The target was the TonB C-terminal domain-containing protein of a Flavobacteriaceae bacterium.

Target sequence: MKRFLLFLPILMISLSSLAQPEPGIASLNFGDAIHIDDVSIEFVELISDSRCPEGVNCIRAGEAIVLVAIYRNGKFSHNKELVFHASGAVNQSAMQLFNSDYLNIHGLALYPYPKGLTKIVDQEYQLELQVN

Starting antibody Fv, numbered sequentially along each chain: VH: EVKLHQSGAELVNPGASVKISCKAPGYTFTFKLIEWVKQRPGHGLEWIGEILTNSGNTNYNEKFKDKATFTADTSSNTAYMQLSSLTSDDSAVYYCAKRTKFYWGQGTTVTVSS VL: DIELTQSPSSMYASLGERVTITCKASQDIDGKLNWFQQKPGKSPKTLIYHTQNLHDGVPSRFSGSGSGQDYSLIISSLEFEDMGIYYCLQTDDSPYTFGGGTKLELK

Computed backbone of the complex, before any changes:
């Protein structure tokens, strides 16, 4: 007998669920800051979003470019641009926001993804961070 | 093309200070991160630093940390750069730019008399 | 500090010619490379931001490409109004640094 179609619809594997963030994943709304130990990350601005919307044919896949500000002990350290390619390509070093012996923070994803011809209002954007 | 508006040219004595303004149109720009740039004739462009206008937080090029001071007034969408202890090396055109896509101001010429 | 080396420092080109200007960074800058045009007596005008994104109102004959340390600005068919000085700027790491410029003159 070979008819075991095992599907666990695994909400538990959903360690990446945004509704219930797991240790190591944080969500940051446009214009907000998040505080992790002595580091703060601010979602300063959306520079551009040219990602090809779902349900649209485009000449290129495009990308979204986000500006964040990094703070140490409440003091501004520097800005960083994060690029979220629609193709899913990732440059790991380019996503790094903070790295020490005990804490690493990097960009993970940008939500929502564009759909059809509807424009995303800046306040709808959420930046997902990986915290290790 | 939408541009940032800078204050007018300055002729100043050595050792004096000057304050340059950079105003964004309130209806066409998010006035958040402003860059400051120096251009001397024949010396190209140098980045002086930047200011986050909402918090007043600054990041200076080490070369200019004792020369330039940035401030901002978000109620008037205006950023400022003060240059202190002026010398002939400070004679230049100074630009502001909005970091997002780099919308530039028209420039402010500072001439330090000899 | 990240050094940007522009090539050539100056050049002559004919109307209708394809022009390529290069900018080489001393380290990987992850596409955080911007291009500006400056005409005599004028402020810089942004052409390209973040390697390949055409700025508002810039003619489509301008394009940008590159990755890592190596970037190019391309004018597909030179027009008279394209004469001026071209600068690159990296925004990957502070202090931000400009290239030395490329002066483009009519042959």
């Amino acid at each position: 007998m070979k008819r075991f179609l095992l599907f666990l619809p695994i909400l538990m594997i959903s360690l990446s669920s945004l509704a219930q963030p797991e240790p190591g994943i944080a969500s940051l709304n446009f214009g907000d800051a998040i505080h992790i130990d002595d580091v703060s990350i601010e979602f300063v601005e959306l520079i551009s979003d040219s990602r090809c919307p779902e349900g649209v044919n485009c000449i290129r896949a495009g990308e979204a470019i986000v500006l964040v500000a990094i703070y140490r002990n409440g003091k501004f350290s520097h800005n960083k641009e994060l690029v979220f390619h629609a193709s899913g390509a990732v440059n790991q070093s380019a996503m790094q926001l903070f790295n020490s012996d005990y804490l690493n923070i990097h960009g993970l994803a940008l939500y929502p993804y564009p759909k059809g011809l509807t424009k995303i209002v800046d306040q709808e954007y959420q930046l997902e961070l990986q915290v290790n | 093309e939408v541009k940032l508006h800078q204050s007018g040219a300055e002729l100043v004595n050595p050792g004096a200070s000057v304050k340059i303004s950079c105003k964004a149109p309130g209806y066409t720009f998010t006035f958040k991160l402003i860059e400051w740039v120096k251009q001397r004739p024949g010396h190209g462009l140098e980045w002086i630093g930047e200011i986050l206008t909402n918090s007043g937080n600054t990041n200076y090029n080490e070369k200019f940390k004792d020369k330039a001071t940035f401030t901002a007034d978000t109620s008037s969408n205006t950023a400022y750069m003060q240059l202190s202890s002026l010398t002939s090396d400070d004679s230049a055109v100074y630009y502001c730019a909005k970091r997002t896509k780099f919308y530039w101001g028209q420039g402010t010429t500072v001439t330090v008399s000899s | 500090d990240i050094e940007l080396t522009q090539s050539p420092s100056s050049m002559y080109a004919s109307l209708g010619e394809r022009v390529t200007i290069t900018c080489k960074a001393s380290q990987d800058i992850d596409g955080k490379l911007n291009w500006f045009q400056q005409k005599p007596g004028k402020s810089p005008k942004t052409l390209i931001y973040h390697t390949q994104n055409l700025h508002d109102g810039v003619p489509s004959r301008f394009s940008g490409s590159g990755s890592g340390q190596d970037y190019s600005l391309i004018i597909s068919s030179l027009e008279f109004e394209d004469m001026g000085i071209y600068y690159c700027l990296q925004t990957d790491d502070s202090p931000y640094t400009f290239g030395g410029g490329t002066k483009l003159e009519l042959k």

All structures and binding outcomes were computed rather than measured.

## Step 1: heavy 99 and light 50

The heavy R99Y/light H50Y variant was predicted to bind far more weakly than the starting design. Heavy R99 (CDR-H3) had paired with target E81 and rested against L67, while light H50 (CDR-L2) met target I65 and V83. No reliable pose emerged; losing the salt bridge was a plausible but unisolated cause.

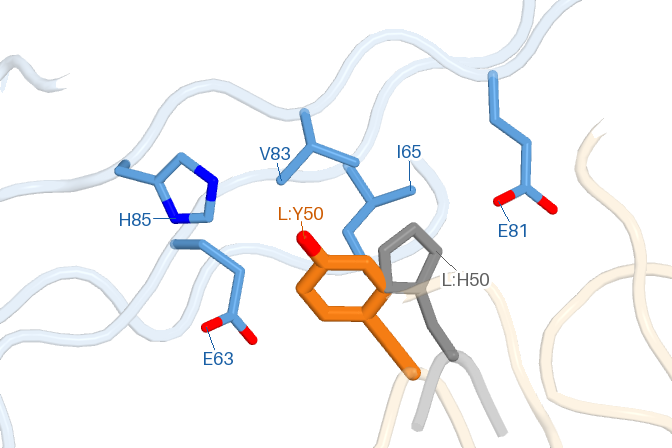
Light H50Y beside target I65, E81 and V83, with the old side chain gray, the new one orange and target residues blue. Here and below, any dashes link polar atoms that lie close in one sampled model; the text counts only contacts that most of the models share.

## Step 2: heavy 55 and light 49

Heavy S55T/light Y49W brought a steep decline in predicted binding. Heavy S55 (CDR-H2) had only grazed target Y71, whereas framework residue light Y49 lay against target S48. The bulkier tryptophan may have fitted poorly, but the variant's placement was uncertain.

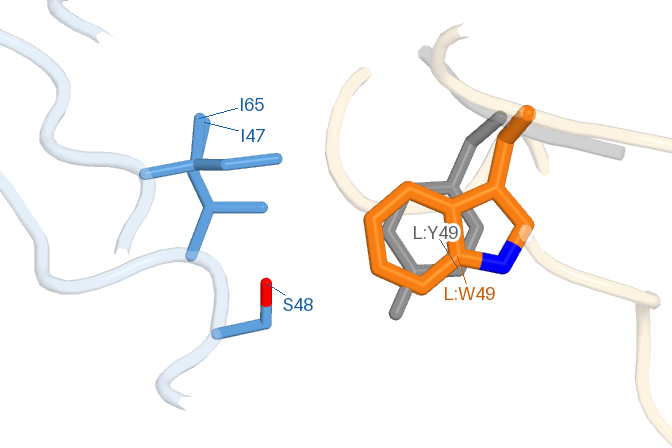
Light Y49W with target I47, S48 and I65.

## Step 3: heavy 57

With heavy N57Y, the antibody was expected to bind worse. The CDR-H2 asparagine had rested on target F76. Although tyrosine could in principle stack there, no dependable pose resulted, suggesting limited room.

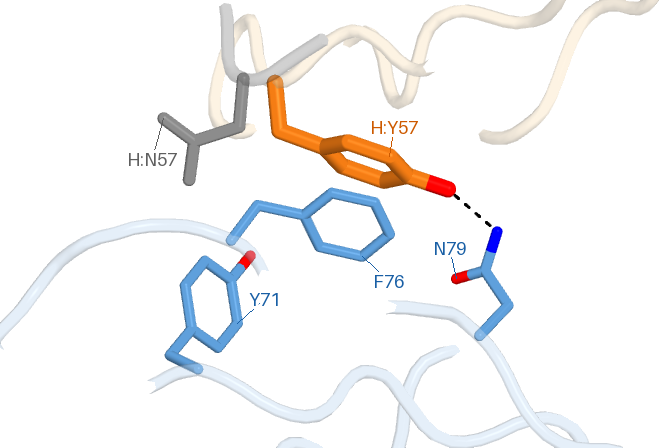
Heavy N57Y with target Y71, F76 and N79.

## Step 4: light 32

The target associated far more readily with the light K32T variant in the predictions, and this became the working design. The CDR-L1 lysine had contacted target E81 and hydrogen-bonded to its backbone. Threonine kept only the packing, but light H50 now reached E81 and light D30 formed a salt bridge with target K80. Removing a long, positive side chain near K80 may have let the surfaces settle together.

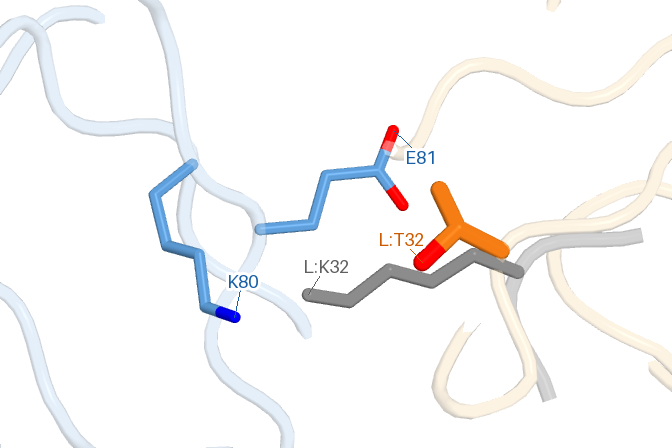
Light K32T with target K80 and E81.

## Step 5: heavy 29 and 52

Heavy F29L/L52V gave a weaker predicted binder than the working design. Heavy position 29 (CDR-H1) had no persistent target contact in either form. Heavy L52 (CDR-H2) had packed against target V44 and F76, whereas valine merely brushed E42. Shorter reach probably mattered, although F29L could have altered its own loop.

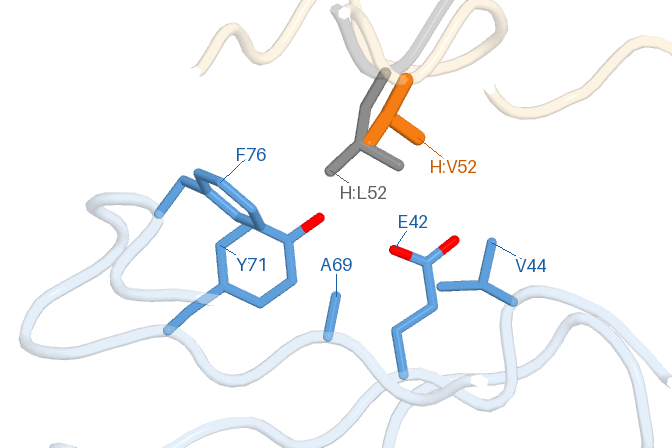
Heavy L52V with target E42, V44 and F76.

## Step 6: heavy 52 and 100

The substitutions heavy L52F/T100I sharply reduced predicted binding and left the pose unresolved. Phenylalanine enlarged the side chain facing target V44 and F76. Isoleucine removed the hydroxyl of heavy T100 (CDR-H3), which had hydrogen-bonded to target E45 while packing on I47. Either could have been responsible.

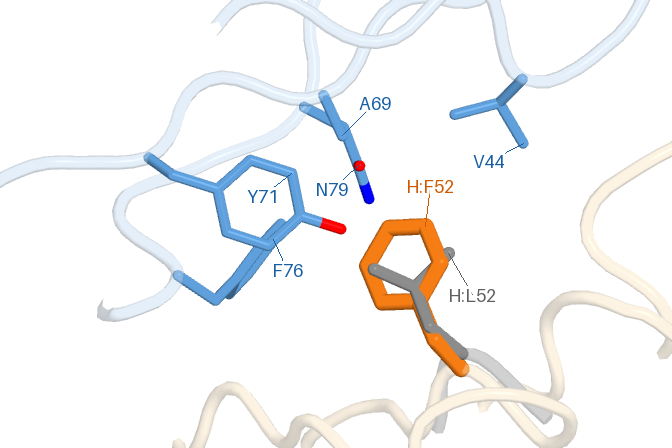
Heavy L52F with target V44, Y71 and F76.

## Step 7: heavy 50 and light 96

With heavy E50F/light Y96K, the antibody was expected to bind much worse. Heavy E50 (CDR-H2) had hydrogen-bonded to target N79, which light Y96 (CDR-L3) only skimmed. No credible complex emerged. Phenylalanine could not supply that bond, and lysine added positive charge nearby.

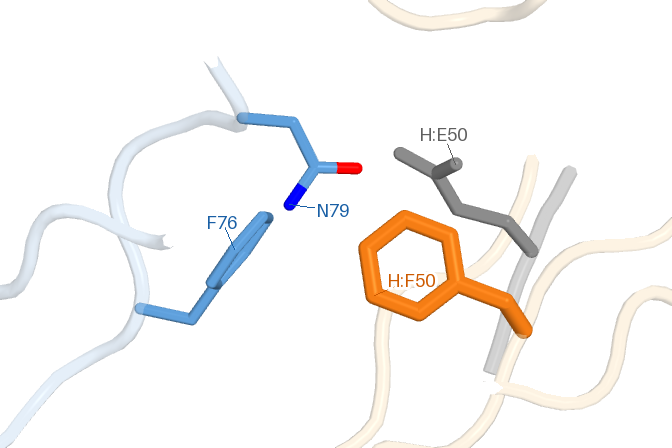
Heavy E50F with target F76 and N79.

## Step 8: light 53

The light N53I variant associated far less readily in the model. In CDR-L2, a hydrogen bond to target E63 gave way to packing against E63 and I65. Light D30 gained a bond to target S93 but lost K80, while heavy N59 left target F76 and heavy R99 left L67. Nonpolar contact apparently compensated poorly for a polar partner to the carboxylate.

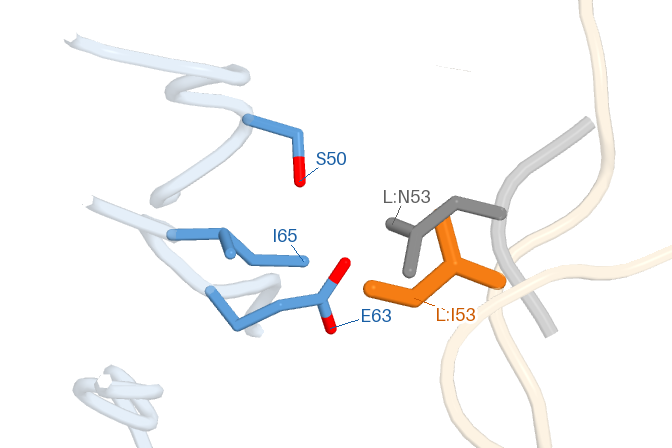
Light N53I with target E63 and I65.

## Step 9: heavy 54 and light 32

Heavy N54Y/light T32N yielded a stronger predicted binder and became the working design. In CDR-H2, tyrosine retained the hydrogen bond to target E42 and added packing against it, while light N32 drew back to a marginal contact with target E81. Light D30 exchanged its K80 salt bridge for bonding and packing with target S93, and heavy L52 lost target V44. The ring's added surface may have helped, but neither substitution was tested alone.

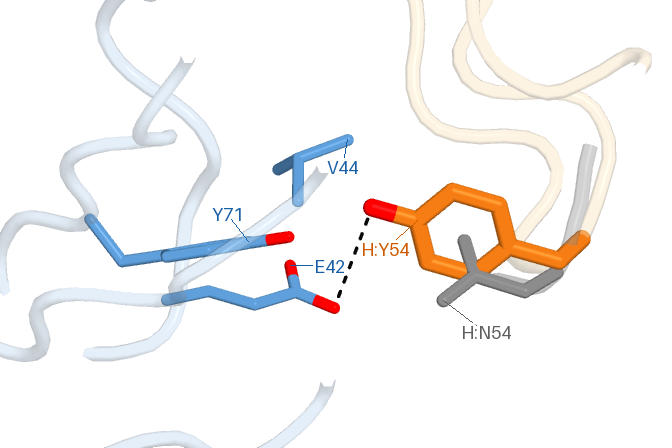
Heavy N54Y with target E42, V44 and Y71.

## Step 10: heavy 100

Heavy T100Y caused a large fall in predicted binding. Tyrosine still packed on target E45 and I47, but the hydrogen bond to E45 disappeared, as did heavy K98's salt bridge to E45 and light Y49's contact with target S48. New contacts, including light D92 with target K80, did not compensate. The position appeared to need a compact hydrogen-bond donor.

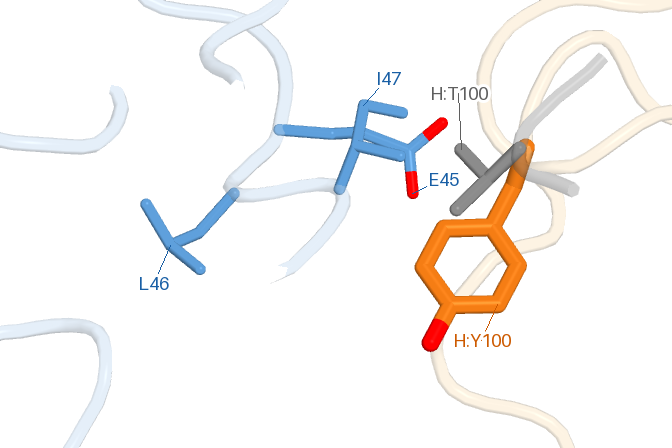
Heavy T100Y with target E45, L46 and I47.

## Step 11: heavy 100 and light 49

With heavy T100Y/light Y49N, binding was again expected to be much worse, and no trustworthy pose was found. Besides replacing the threonine at target E45, this removed the ring lying across target I47, S48 and I65. Since T100Y was already unfavorable, the effect of Y49N remained unclear.

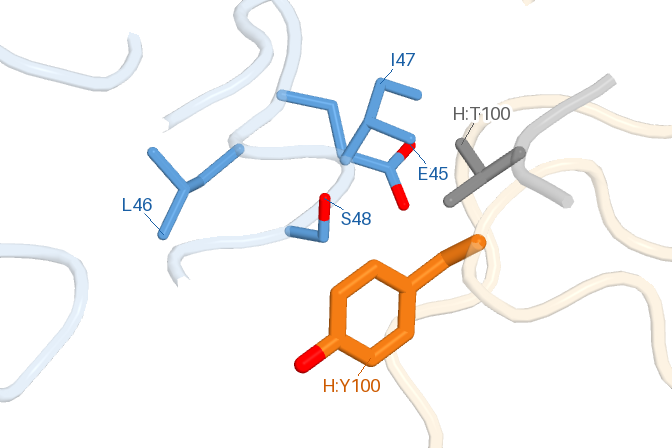
Heavy T100Y with target E45, I47 and S48.

## Step 12: heavy 32 and light 52

The target was predicted to associate far less readily with heavy K32G/light Q52S. Heavy K32 (CDR-H1) had packed on target V44 and bonded to its backbone, and light Q52 (CDR-L2) had hydrogen-bonded to target E63. Shortening both probably sacrificed these contacts, although the pose was too uncertain to tell.

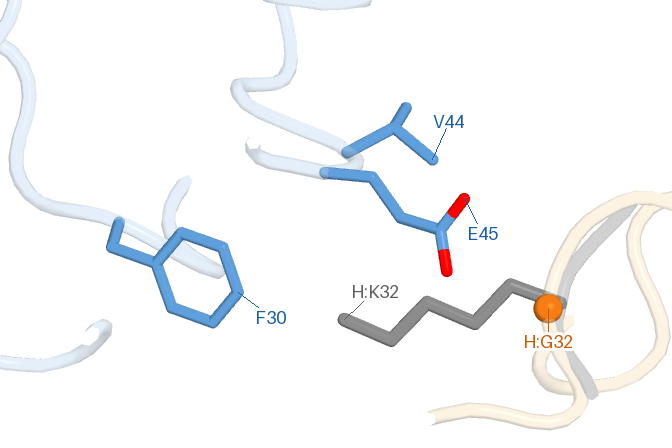
Heavy K32G with target F30, V44 and E45.

## Step 13: heavy 101

Heavy K101Y produced a much weaker predicted binder. This CDR-H3 lysine had lain against target I47; tyrosine met S48 instead. Despite new contacts elsewhere, heavy K98 lost its salt bridge to target E45, heavy K32 its packing on V44, and heavy N59 its contact with F76. The ring seemed to shift the wider interface.

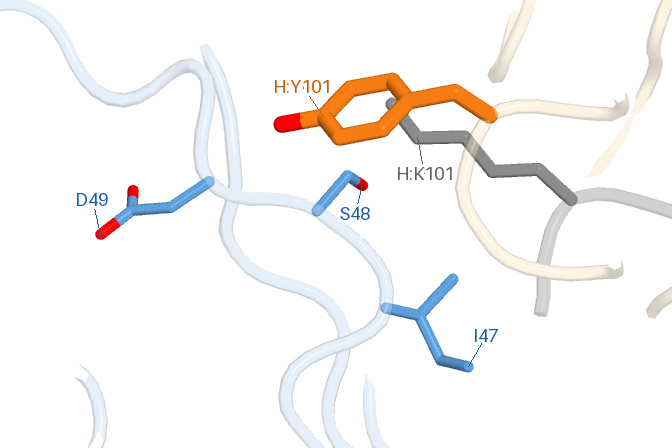
Heavy K101Y with target I47, S48 and D49.

## Step 14: light 30

Light D30S left predicted binding about the same and was not carried forward. The CDR-L1 aspartate had bonded to target S93 and packed against S93 and A94. Serine retained only A94, while light D92 gained a salt bridge to target K80, possibly offsetting the loss.

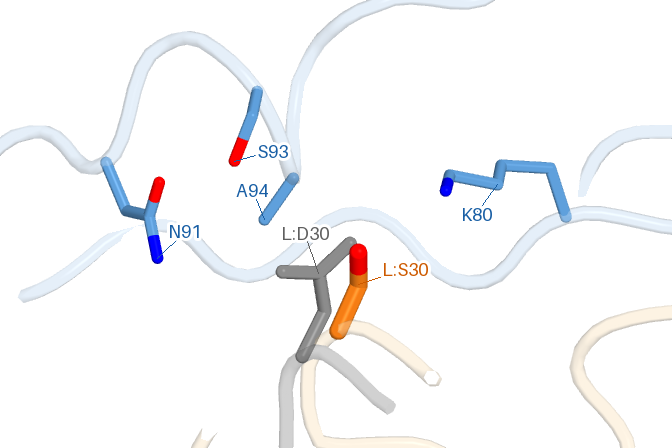
Light D30S with target K80, S93 and A94.

## Step 15: heavy 99

With heavy R99D, the antibody was expected to bind far worse and could not be placed reliably. Aspartate lacked arginine's reach toward target L67 and put a negative charge where the salt bridge to target E81 had been, probably introducing repulsion.

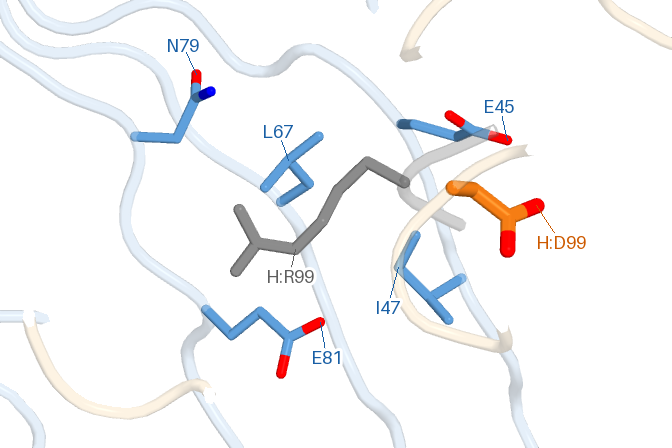
Heavy R99D with target E45, L67 and E81.

## Step 16: heavy 99 and 100

The heavy R99H/T100Y variant was modelled as associating far less readily, without a settled pose. Histidine, shorter and mostly uncharged, seemed a poor replacement for arginine at target E81 and L67. However, T100Y at target E45 could alone have explained the decline.

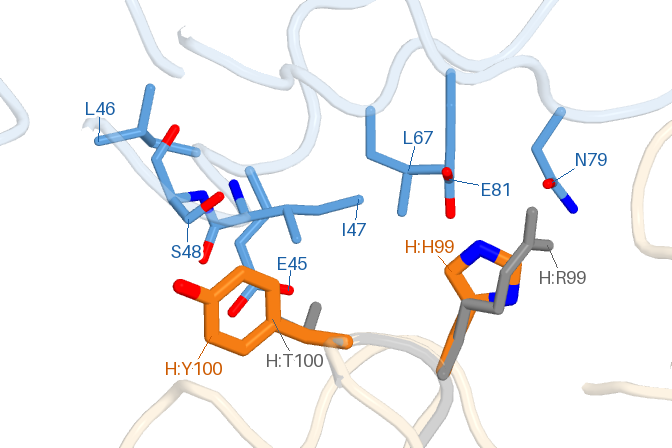
Heavy R99H/T100Y laid onto the earlier design's pose, with target E45, I47, L67 and E81.

## Step 17: heavy 54 and light 52

Heavy Y54S/light Q52S gave a weaker predicted binder. Heavy S54 scarcely reached target E42, and light S52 no longer engaged target E63. Heavy K32 also lost its bond to the target V44 backbone, and heavy L52 left F76. Both serines appeared too short, though their effects were not separated.

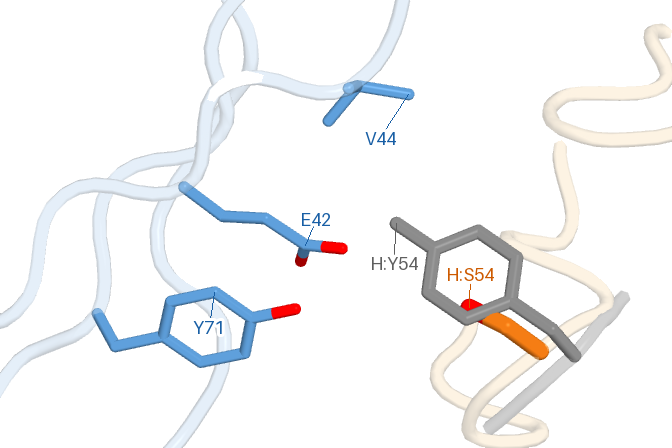
Heavy Y54S with target E42, V44 and Y71.

## The resulting design

The best design was that of step 9, carrying heavy N54Y/light K32N relative to the start. It was predicted to bind far better than the starting antibody, with a confidently modelled interface.

Final sequence: VH: EVKLHQSGAELVNPGASVKISCKAPGYTFTFKLIEWVKQRPGHGLEWIGEILTYSGNTNYNEKFKDKATFTADTSSNTAYMQLSSLTSDDSAVYYCAKRTKFYWGQGTTVTVSS VL: DIELTQSPSSMYASLGERVTITCKASQDIDGNLNWFQQKPGKSPKTLIYHTQNLHDGVPSRFSGSGSGQDYSLIISSLEFEDMGIYYCLQTDDSPYTFGGGTKLELK

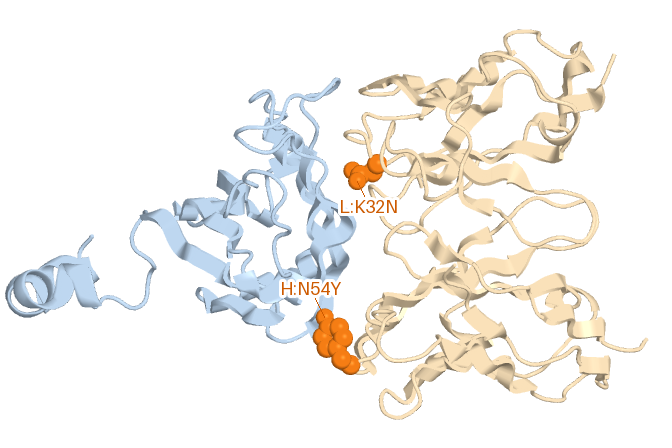
The final complex, with the target pale blue, the binder pale orange and side chains differing from the start as orange spheres.

The predictions favored positive or hydrogen-bonding partners for the target's exposed glutamates. Single substitutions gave the clearest support for arginine at heavy 99, facing target E81; threonine at heavy 100, sharing target E45 with heavy K98; lysine at heavy 101, along target I47; and asparagine at light 53, bonding to target E63. They also favored a short, uncharged residue over lysine at light 32, whereas light 30 tolerated serine.

Evidence from paired substitutions was less direct, but supported keeping heavy Y54 at target E42, heavy K32 at V44, heavy E50 at N79 and light Q52 at E63. Nonpolar contact came from heavy L52 on target F76, and from light Y49 and H50 across target I47, I65 and V83. The predictions argued against tyrosine at heavy 57, 100 or 101, negative charge at heavy 99, and trading hydrogen bonds to the target's glutamates for nonpolar bulk.